# Design review: a minibinder against the DUF772 transposase domain

The site on this transposase domain (DUF772) from Bacillales posed a mixed chemical problem. Lysines and arginines lay among histidines and nonpolar side chains, many of them on loops. A binder had to cover that uneven surface while compensating any charged or polar groups it removed from water.

Target sequence: MYQRTENQMNLPVDFFLPFGGKLAEDNRWVLLAQMIPWWMLEEKYAKNFKKSLKGQKAVSIRIALGALIIQERLGTDDRETLRQILENPYLQYFLGLPEYRYRRPFHHSLMTHFRKRLGGEILDEVNEWIALEEARKCRMIHRTTMNLAAELTQRPVSLQKRSHSRWN

The starting design was a helical minibinder of 73 residues that could not be placed reliably on the target.

Starting sequence: DEELMDRMSEEVQSVIERAYAASGDDPEARRRNREAVARYAESQIEAFARVMGPDETEEFREAVQQALDYIFQ

The predicted pose of the binder on its target:
Amino acid sequence: MYQRTENQMNLPVDFFLPFGGKLAEDNRWVLLAQMIPWWMLEEKYAKNFKKSLKGQKAVSIRIALGALIIQERLGTDDRETLRQILENPYLQYFLGLPEYRYRRPFHHSLMTHFRKRLGGEILDEVNEWIALEEARKCRMIHRTTMNLAAELTQRPVSLQKRSHSRWN
Amino acid sequence: DEELMDRMSEEVQSVIERAYAASGDDPEARRRNREAVARYAESQIEAFARVMGPDETEEFREAVQQALDYIFQ
């Protein structure tokens, strides 16, 4: 008797839940979220924004800016950007949401208002900051590698020459 | 149909933004303008419902309501 496994896999109770454990710390969206100075950006741009964002129902600057960054990085239109956010817990983490929910945090039409309220200047500043942080990390890794290599070869070459043919 | 929804949503949301801007910093004008534009938005949702199905109408209503809440706080 042949049974299609696809029918059994469509049941919600058969779905493996993502573990309630931790997100992968080396995920690109986790790393990116840690590079962005959300506190500083919120403070810088909140001054004219506080009156409209202080409401209990207002979308935060982090969600608005994060959605625009996701869209730029993925190259998606407004509808697809929200689909990606719906389906990816790392993107919901990136937006600063407290947990994953299979629910769009806002309707994609709101993306137009995010662009109007935040403007292009904030995205340029964020992208420049990210590029500088990535370059700084690259230089730190290179310097650490060079320092470790120097330490591993720190034993004087002259001591190696004075030893018998055995290598250290 | 998706294009129609996007265009009508953008039009209604533009009216919401203008109503908010017209209220300035006056809380009473803000409350009045929010109520007036909400009635306008409802009329547009009803007009949309006459030509589109219930799923599309609910999506349109959600978009408008979220914009109203976001813009007016």

Every structure described here, and every gain, loss or tie, was computed rather than measured.

## Trial 1: p.Glu10Arg

Between the p.Glu10Arg variant and the running best, here the starting design, neither was clearly the better predicted binder. The replacement reversed a charge on binder helix 1. Neither design had a dependable placement, so contacts could not explain the tie, and Glu10 stayed.

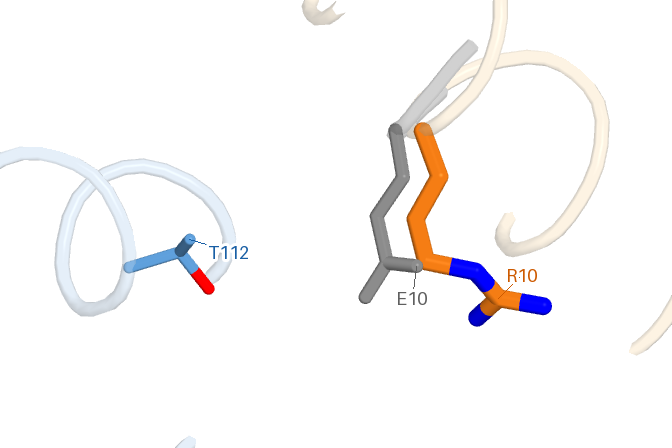
Binder p.Glu10Arg near target Thr112, with the old side chain in gray, the new one in orange and the target in blue. In every panel, a dashed line is a polar contact in that particular model; the description keeps to bonds found in a majority of the models.

## Trial 2: p.Glu59Asp and p.Ala63Leu

With p.Glu59Asp and p.Ala63Leu in place, the target was predicted to be engaged less well than by the running best. The pair shortened an acid and enlarged a nonpolar side chain on binder helix 3. The binding geometry remained unresolved, neither replacement could be blamed alone, and both were dropped.

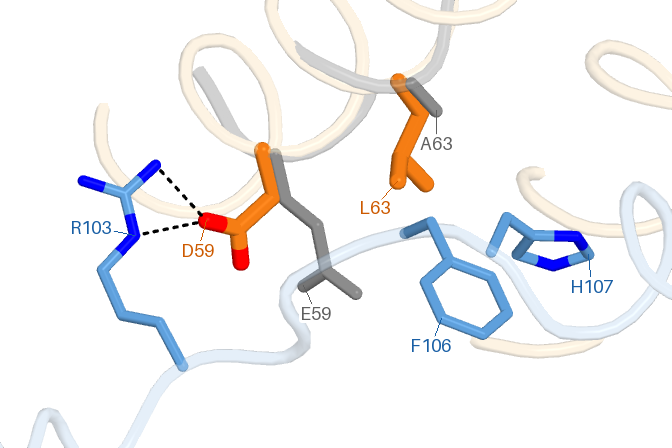
Binder p.Glu59Asp and p.Ala63Leu near target Arg103, Phe106 and His107, with the old binder overlaid on the new pose.

## Trial 3: p.Glu2Asp and p.Glu59Gln

The binder with p.Glu2Asp and p.Glu59Gln was expected to bind less avidly than the running best. An acid on helix 1 became shorter, and one on helix 3 became a neutral amide. Losing negative charge may have been costly against a basic site, but there were no trustworthy contacts to support that inference. Neither replacement was kept.

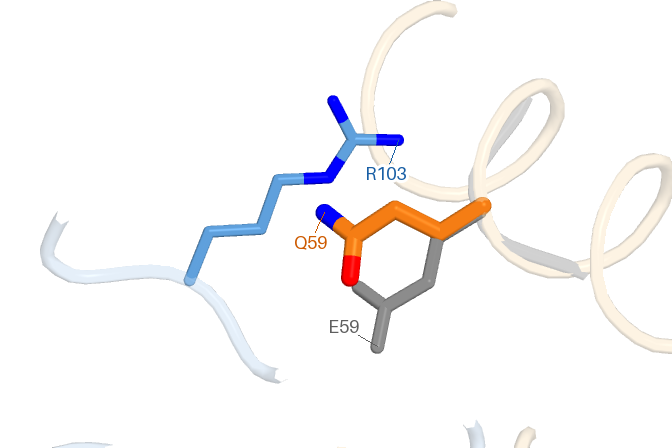
Binder p.Glu59Gln near target Arg103, with the old binder overlaid on the new pose.

## Trial 4: p.Tyr70Phe

The p.Tyr70Phe replacement helped predicted binding, and the variant became the running best. The binder now adopted a credible placement, with Phe70 on helix 3 nestled against target Phe49, Leu110, His113, Phe114 and Arg117.

Only a hydroxyl had been removed. Burying that group without a hydrogen-bond partner is costly, so this largely nonpolar pocket plausibly preferred the bare ring, although the tyrosine's original position was uncertain.

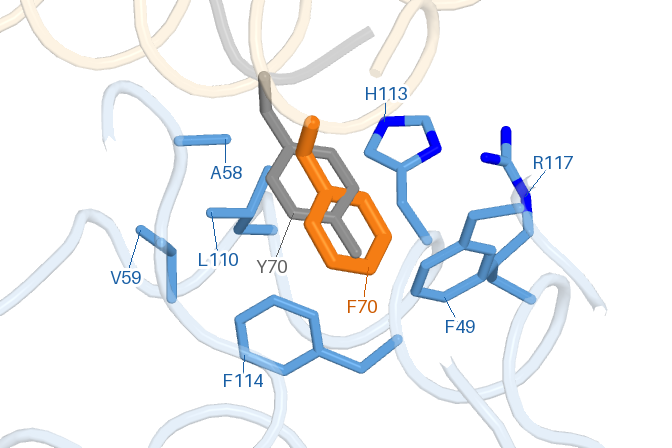
Binder p.Tyr70Phe among target Phe49, Leu110, His113, Phe114 and Arg117.

## Trial 5: p.Ala63Arg

With p.Ala63Arg on the binder, computed affinity fell far below that of the running best. Ala63 on helix 3 had rested against target His107, whereas the variant had no reliable placement. A long cation was probably ill suited to this arginine-rich part of the target, through charge, bulk or both. The replacement was discarded.

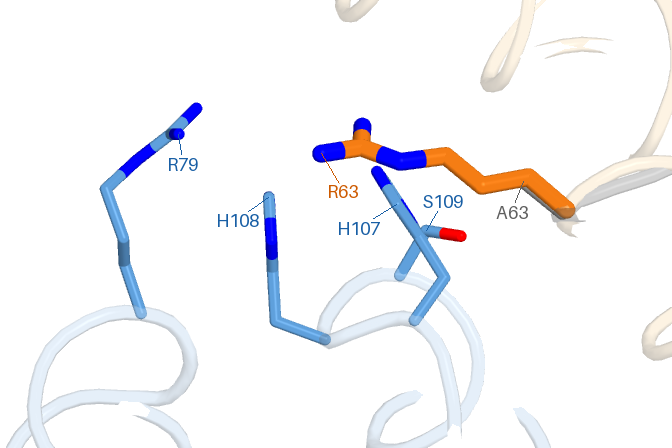
Binder p.Ala63Arg near target Arg79, His107, His108 and Ser109, with the variant overlaid on the earlier pose.

## Trial 6: p.Glu17Asn

Of the running best and the p.Glu17Asn variant, the better predicted binder was the running best. Glu17 on helix 1 had lain against target His113 and hydrogen-bonded to it. The shorter, neutral asparagine only grazed target His113 and Lys116, suggesting that reach or charge mattered.

Elsewhere, binder Gln66 gained contact with target Leu110, while binder Arg30 left target Lys51 and approached the like charge of Lys50. Glu17 was retained.

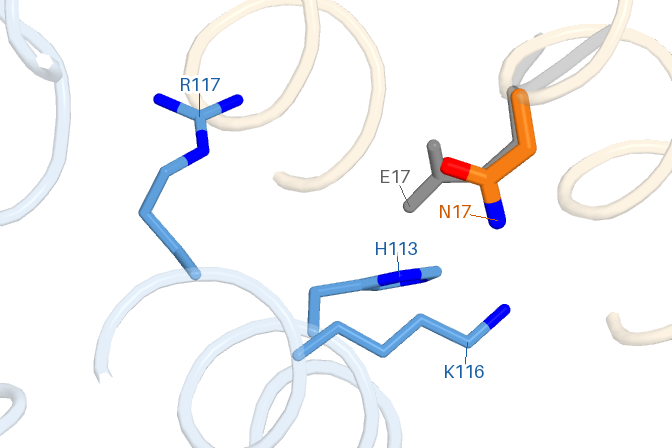
Binder p.Glu17Asn beside target His113, Lys116 and Arg117.

## Trial 7: p.Gln66Trp and p.Ile71Thr

With p.Gln66Trp and p.Ile71Thr in place, modelled engagement was far worse than for the running best. On helix 3, Gln66 had touched target Phe106 and hydrogen-bonded to the His107 backbone. Binder Ile71 had leaned on target His113, with its backbone hydrogen-bonded to Arg117.

The variant could not be positioned with confidence and was rejected. Tryptophan may have crowded the interface, or threonine may have offered too little nonpolar surface; the trial did not separate them.

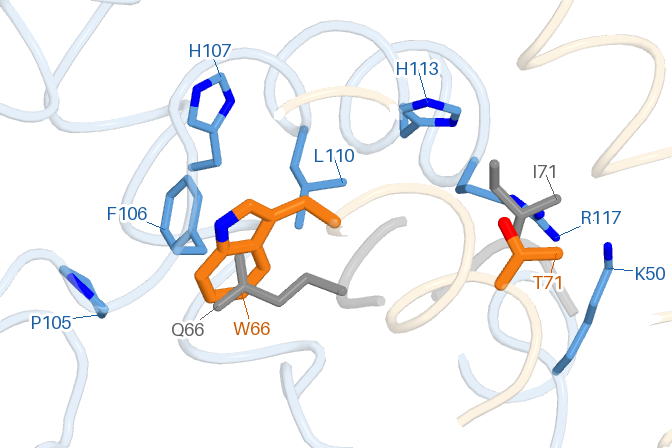
Binder p.Gln66Trp and p.Ile71Thr with target Phe106, His107, Leu110, His113 and Arg117.

## Trial 8: p.Gln13Arg and p.Phe70Leu

The binder with p.Gln13Arg and p.Phe70Leu was expected to bind much less avidly than the running best. Gln13 on helix 1 had hydrogen-bonded to target Ser109 and His113, while binder Phe70 had occupied the pocket by target Phe49 and Phe114.

No dependable arrangement survived. Leucine may have filled the pocket less well than a flat ring, and arginine added positive charge against a basic surface. Either could have been responsible, and neither was kept.

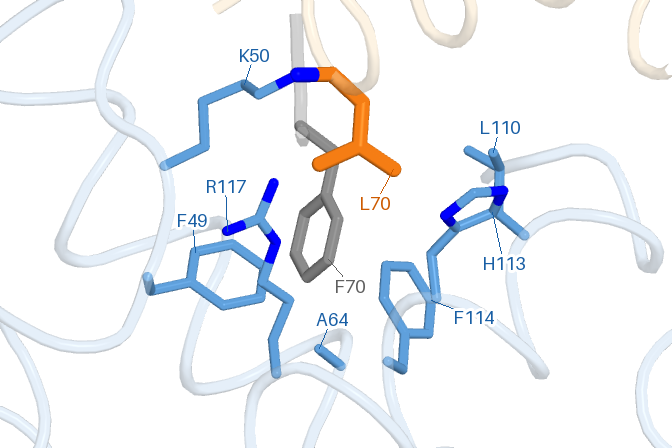
Binder p.Phe70Leu among target Phe49, Ala64, Leu110, His113, Phe114 and Arg117.

## Trial 9: p.Gln66Phe and p.Ile71Tyr

Together, p.Gln66Phe and p.Ile71Tyr hurt predicted binding, leaving the running best unchanged. Aromatic rings replaced the amide that had bonded to the target His107 backbone and the branched side chain beside target His113. The placement again became uncertain. As in trial 7, a ring at binder position 66 accompanied a loss, but both trials also altered position 71.

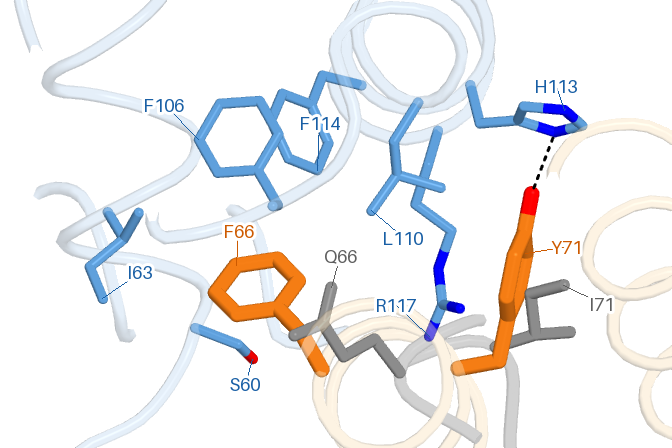
Binder p.Gln66Phe and p.Ile71Tyr with target Phe106, Leu110, His113, Phe114 and Arg117.

## Trial 10: p.Asp69Leu and p.Phe70Glu

For the variant carrying p.Asp69Leu and p.Phe70Glu, computed affinity dropped sharply relative to the running best. On helix 3, Asp69 had only brushed target Lys57 and Ala58, whereas binder Phe70 had sat in the pocket. The variant lacked a convincing placement and was set aside. Exchanging the pocket's ring for a carboxylate, which is expensive to remove from water, seemed the likelier cause but was not tested alone.

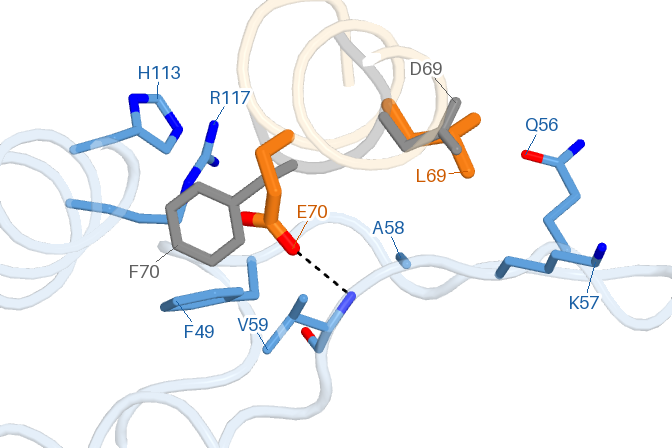
Binder p.Phe70Glu and p.Asp69Leu near target Phe49, Lys57, Ala58, His113 and Arg117.

## Trial 11: p.Ala67Ile

Between the running best and the p.Ala67Ile variant, the running best was by far the better predicted binder. Ala67 on helix 3 had made only glancing contact with target Leu110 and His113, yet with isoleucine the complex was no longer well defined. The branched side chain probably needed more room than was available, so light contact had not necessarily meant spare space. Ala67 stayed.

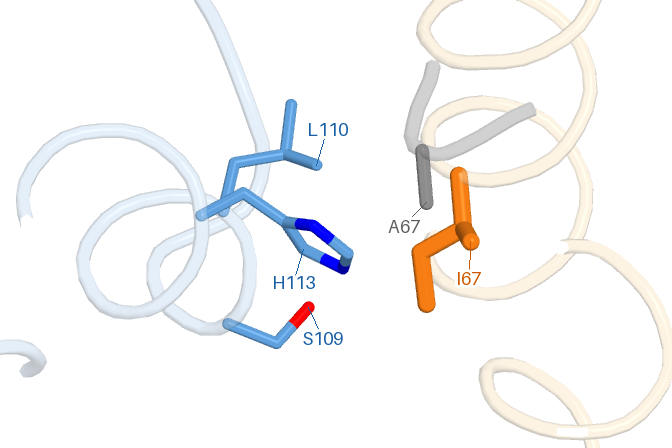
Binder p.Ala67Ile beside target Ser109, Leu110 and His113.

## Trial 12: p.Gln73Val

With p.Gln73Val in place, the target was predicted to be engaged less well than by the running best. Gln73, in the binder's terminal loop, had lain against target Phe49, Ser52 and Ala58. Valine merely skimmed target Lys50, Lys51, Leu53 and Arg117, perhaps for lack of reach.

The binder also shifted. Its Asp6 gained contacts with target Arg79 and His107, but losses included the salt bridge from binder Glu2 to Arg79 and the hydrogen bond from binder Glu59 to His107. Gln73 was retained.

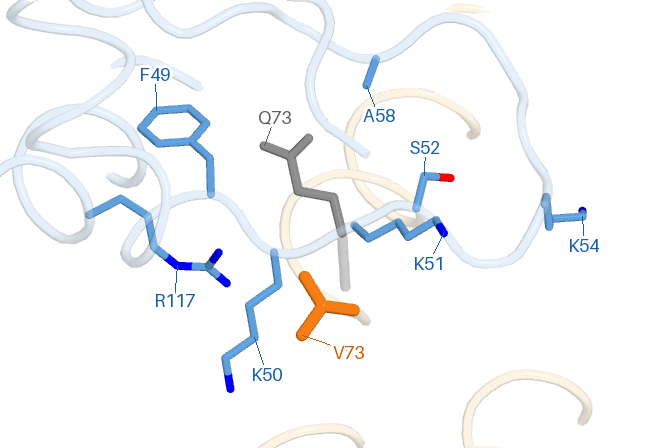
Binder p.Gln73Val near target Phe49, Lys50, Lys51, Ser52, Ala58 and Arg117.

## Trial 13: p.Ser9Tyr

The binder with p.Ser9Tyr was expected to bind more avidly than the running best, and took its place. Ser9 on helix 1 had scarcely reached target Ser109, whereas tyrosine lay against both His107 and Ser109.

As the binder repositioned, its Asp6 hydrogen-bonded to target His107 and its Glu10 to target Ser109. Binder Gln13 traded its hydrogen bonds to the Ser109 and His113 side chains for one to the Ser109 backbone, and binder Glu2 lost its salt bridge with target Arg79. The gain could have come from the ring's broader contact, the rearranged bonds or both.

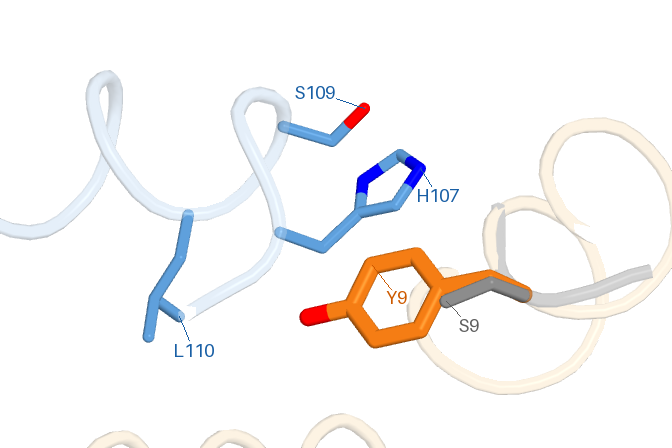
Binder p.Ser9Tyr near target His107, Ser109 and Leu110, with the old binder overlaid on the new pose.

## Trial 14: p.Arg30Leu and p.Ala63Glu

The combination of p.Arg30Leu and p.Ala63Glu helped predicted binding, and both joined Tyr9 and Phe70 in the running best. On helix 2, Arg30 had held a positive charge close to target Lys50; leucine instead settled against that lysine. On helix 3, Ala63 by now hardly met target His107, while glutamate formed a salt bridge with target Arg104 and contacted Phe106 and His107.

Binder Tyr20 also gained contact with target Lys50 and Arg117, although losses included the salt bridge from binder Glu58 to target Arg103. Relieved repulsion and a new charge pair were both plausible contributors, and neither was isolated. Set beside the earlier leucine and arginine variants, the result suggested that position 63 benefited from negative charge more than from size.

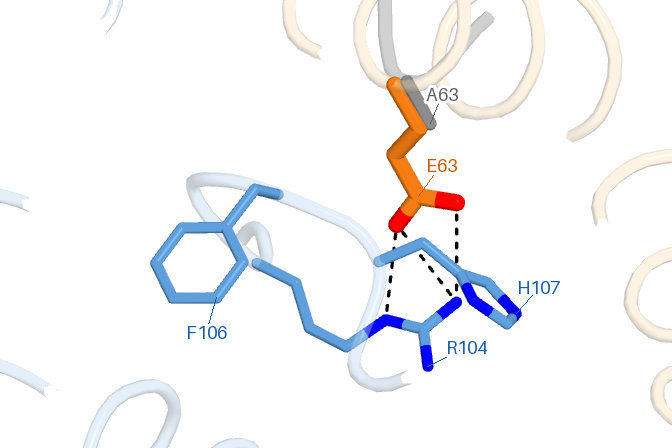
Binder p.Ala63Glu beside target Arg104, Phe106 and His107.

## Trial 15: p.Phe60Leu

With p.Phe60Leu on the binder, computed affinity decreased greatly relative to the running best. Neither side chain at this helix 3 position touched the target consistently, and the lost contact between binder Tyr20 and target Arg117 hardly explained so large an effect. Phe60 may have supported the binder's own fold, and it was retained.

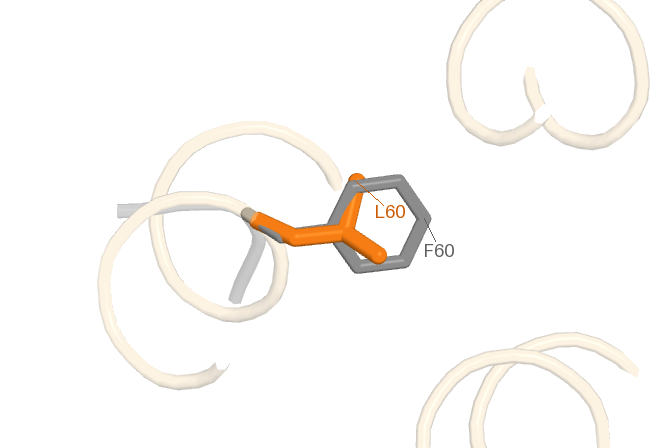
Binder p.Phe60Leu, with no target residue close enough to be drawn.

## The resulting design

The overall best was the trial 14 design, carrying p.Ser9Tyr, p.Arg30Leu, p.Ala63Glu and p.Tyr70Phe. It was predicted to bind far better than the starting design, with a confidently modelled interface.

Final sequence: DEELMDRMYEEVQSVIERAYAASGDDPEALRRNREAVARYAESQIEAFARVMGPDETEEFREEVQQALDFIFQ

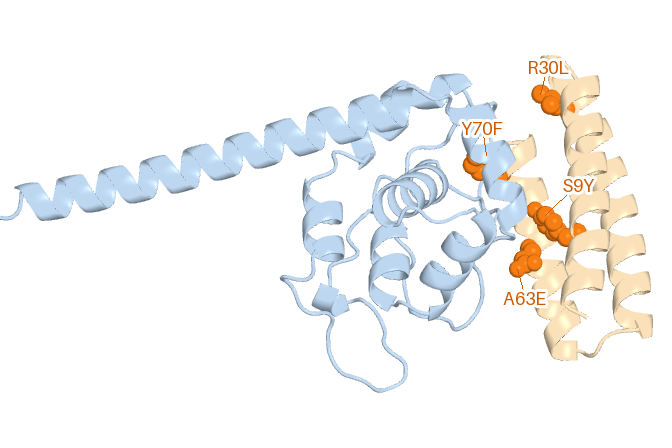
The final complex, with the target in pale blue, the binder in pale orange and side chains that differ from the start as orange spheres.

## What this target wanted from a binder

The predictions favored phenylalanine at binder position 70, finally surrounded by target Phe49, Val59, Ala64, His113, Phe114 and Arg117. Nearby on the binder, they favored keeping a small Ala67, the Gln66 and Ile71 pair, and a long, polar Gln73. On helix 1, they favored tyrosine at position 9 against target His107 and Ser109, flanked by hydrogen bonds from binder Asp6, Glu10 and Gln13, and glutamate over asparagine at 17.

Acids met the target's basic residues in the favored design: binder Glu59 and Glu63 paired with Arg104, Glu62 with Arg101 and Arg103, Asp6 with Arg79, and Asp25 with Lys50. The binder's uncharged Tyr20 and Leu30 also rested against that lysine.

The predictions argued against arginine at binder position 63, branched bulk at 67, valine at 73 and trimming Phe60 to leucine, even though it lay outside the interface. On the less certain evidence of paired replacements, they also discouraged losing the ring at 70, adding rings at 66 and 71, and leaving a positive charge at 30.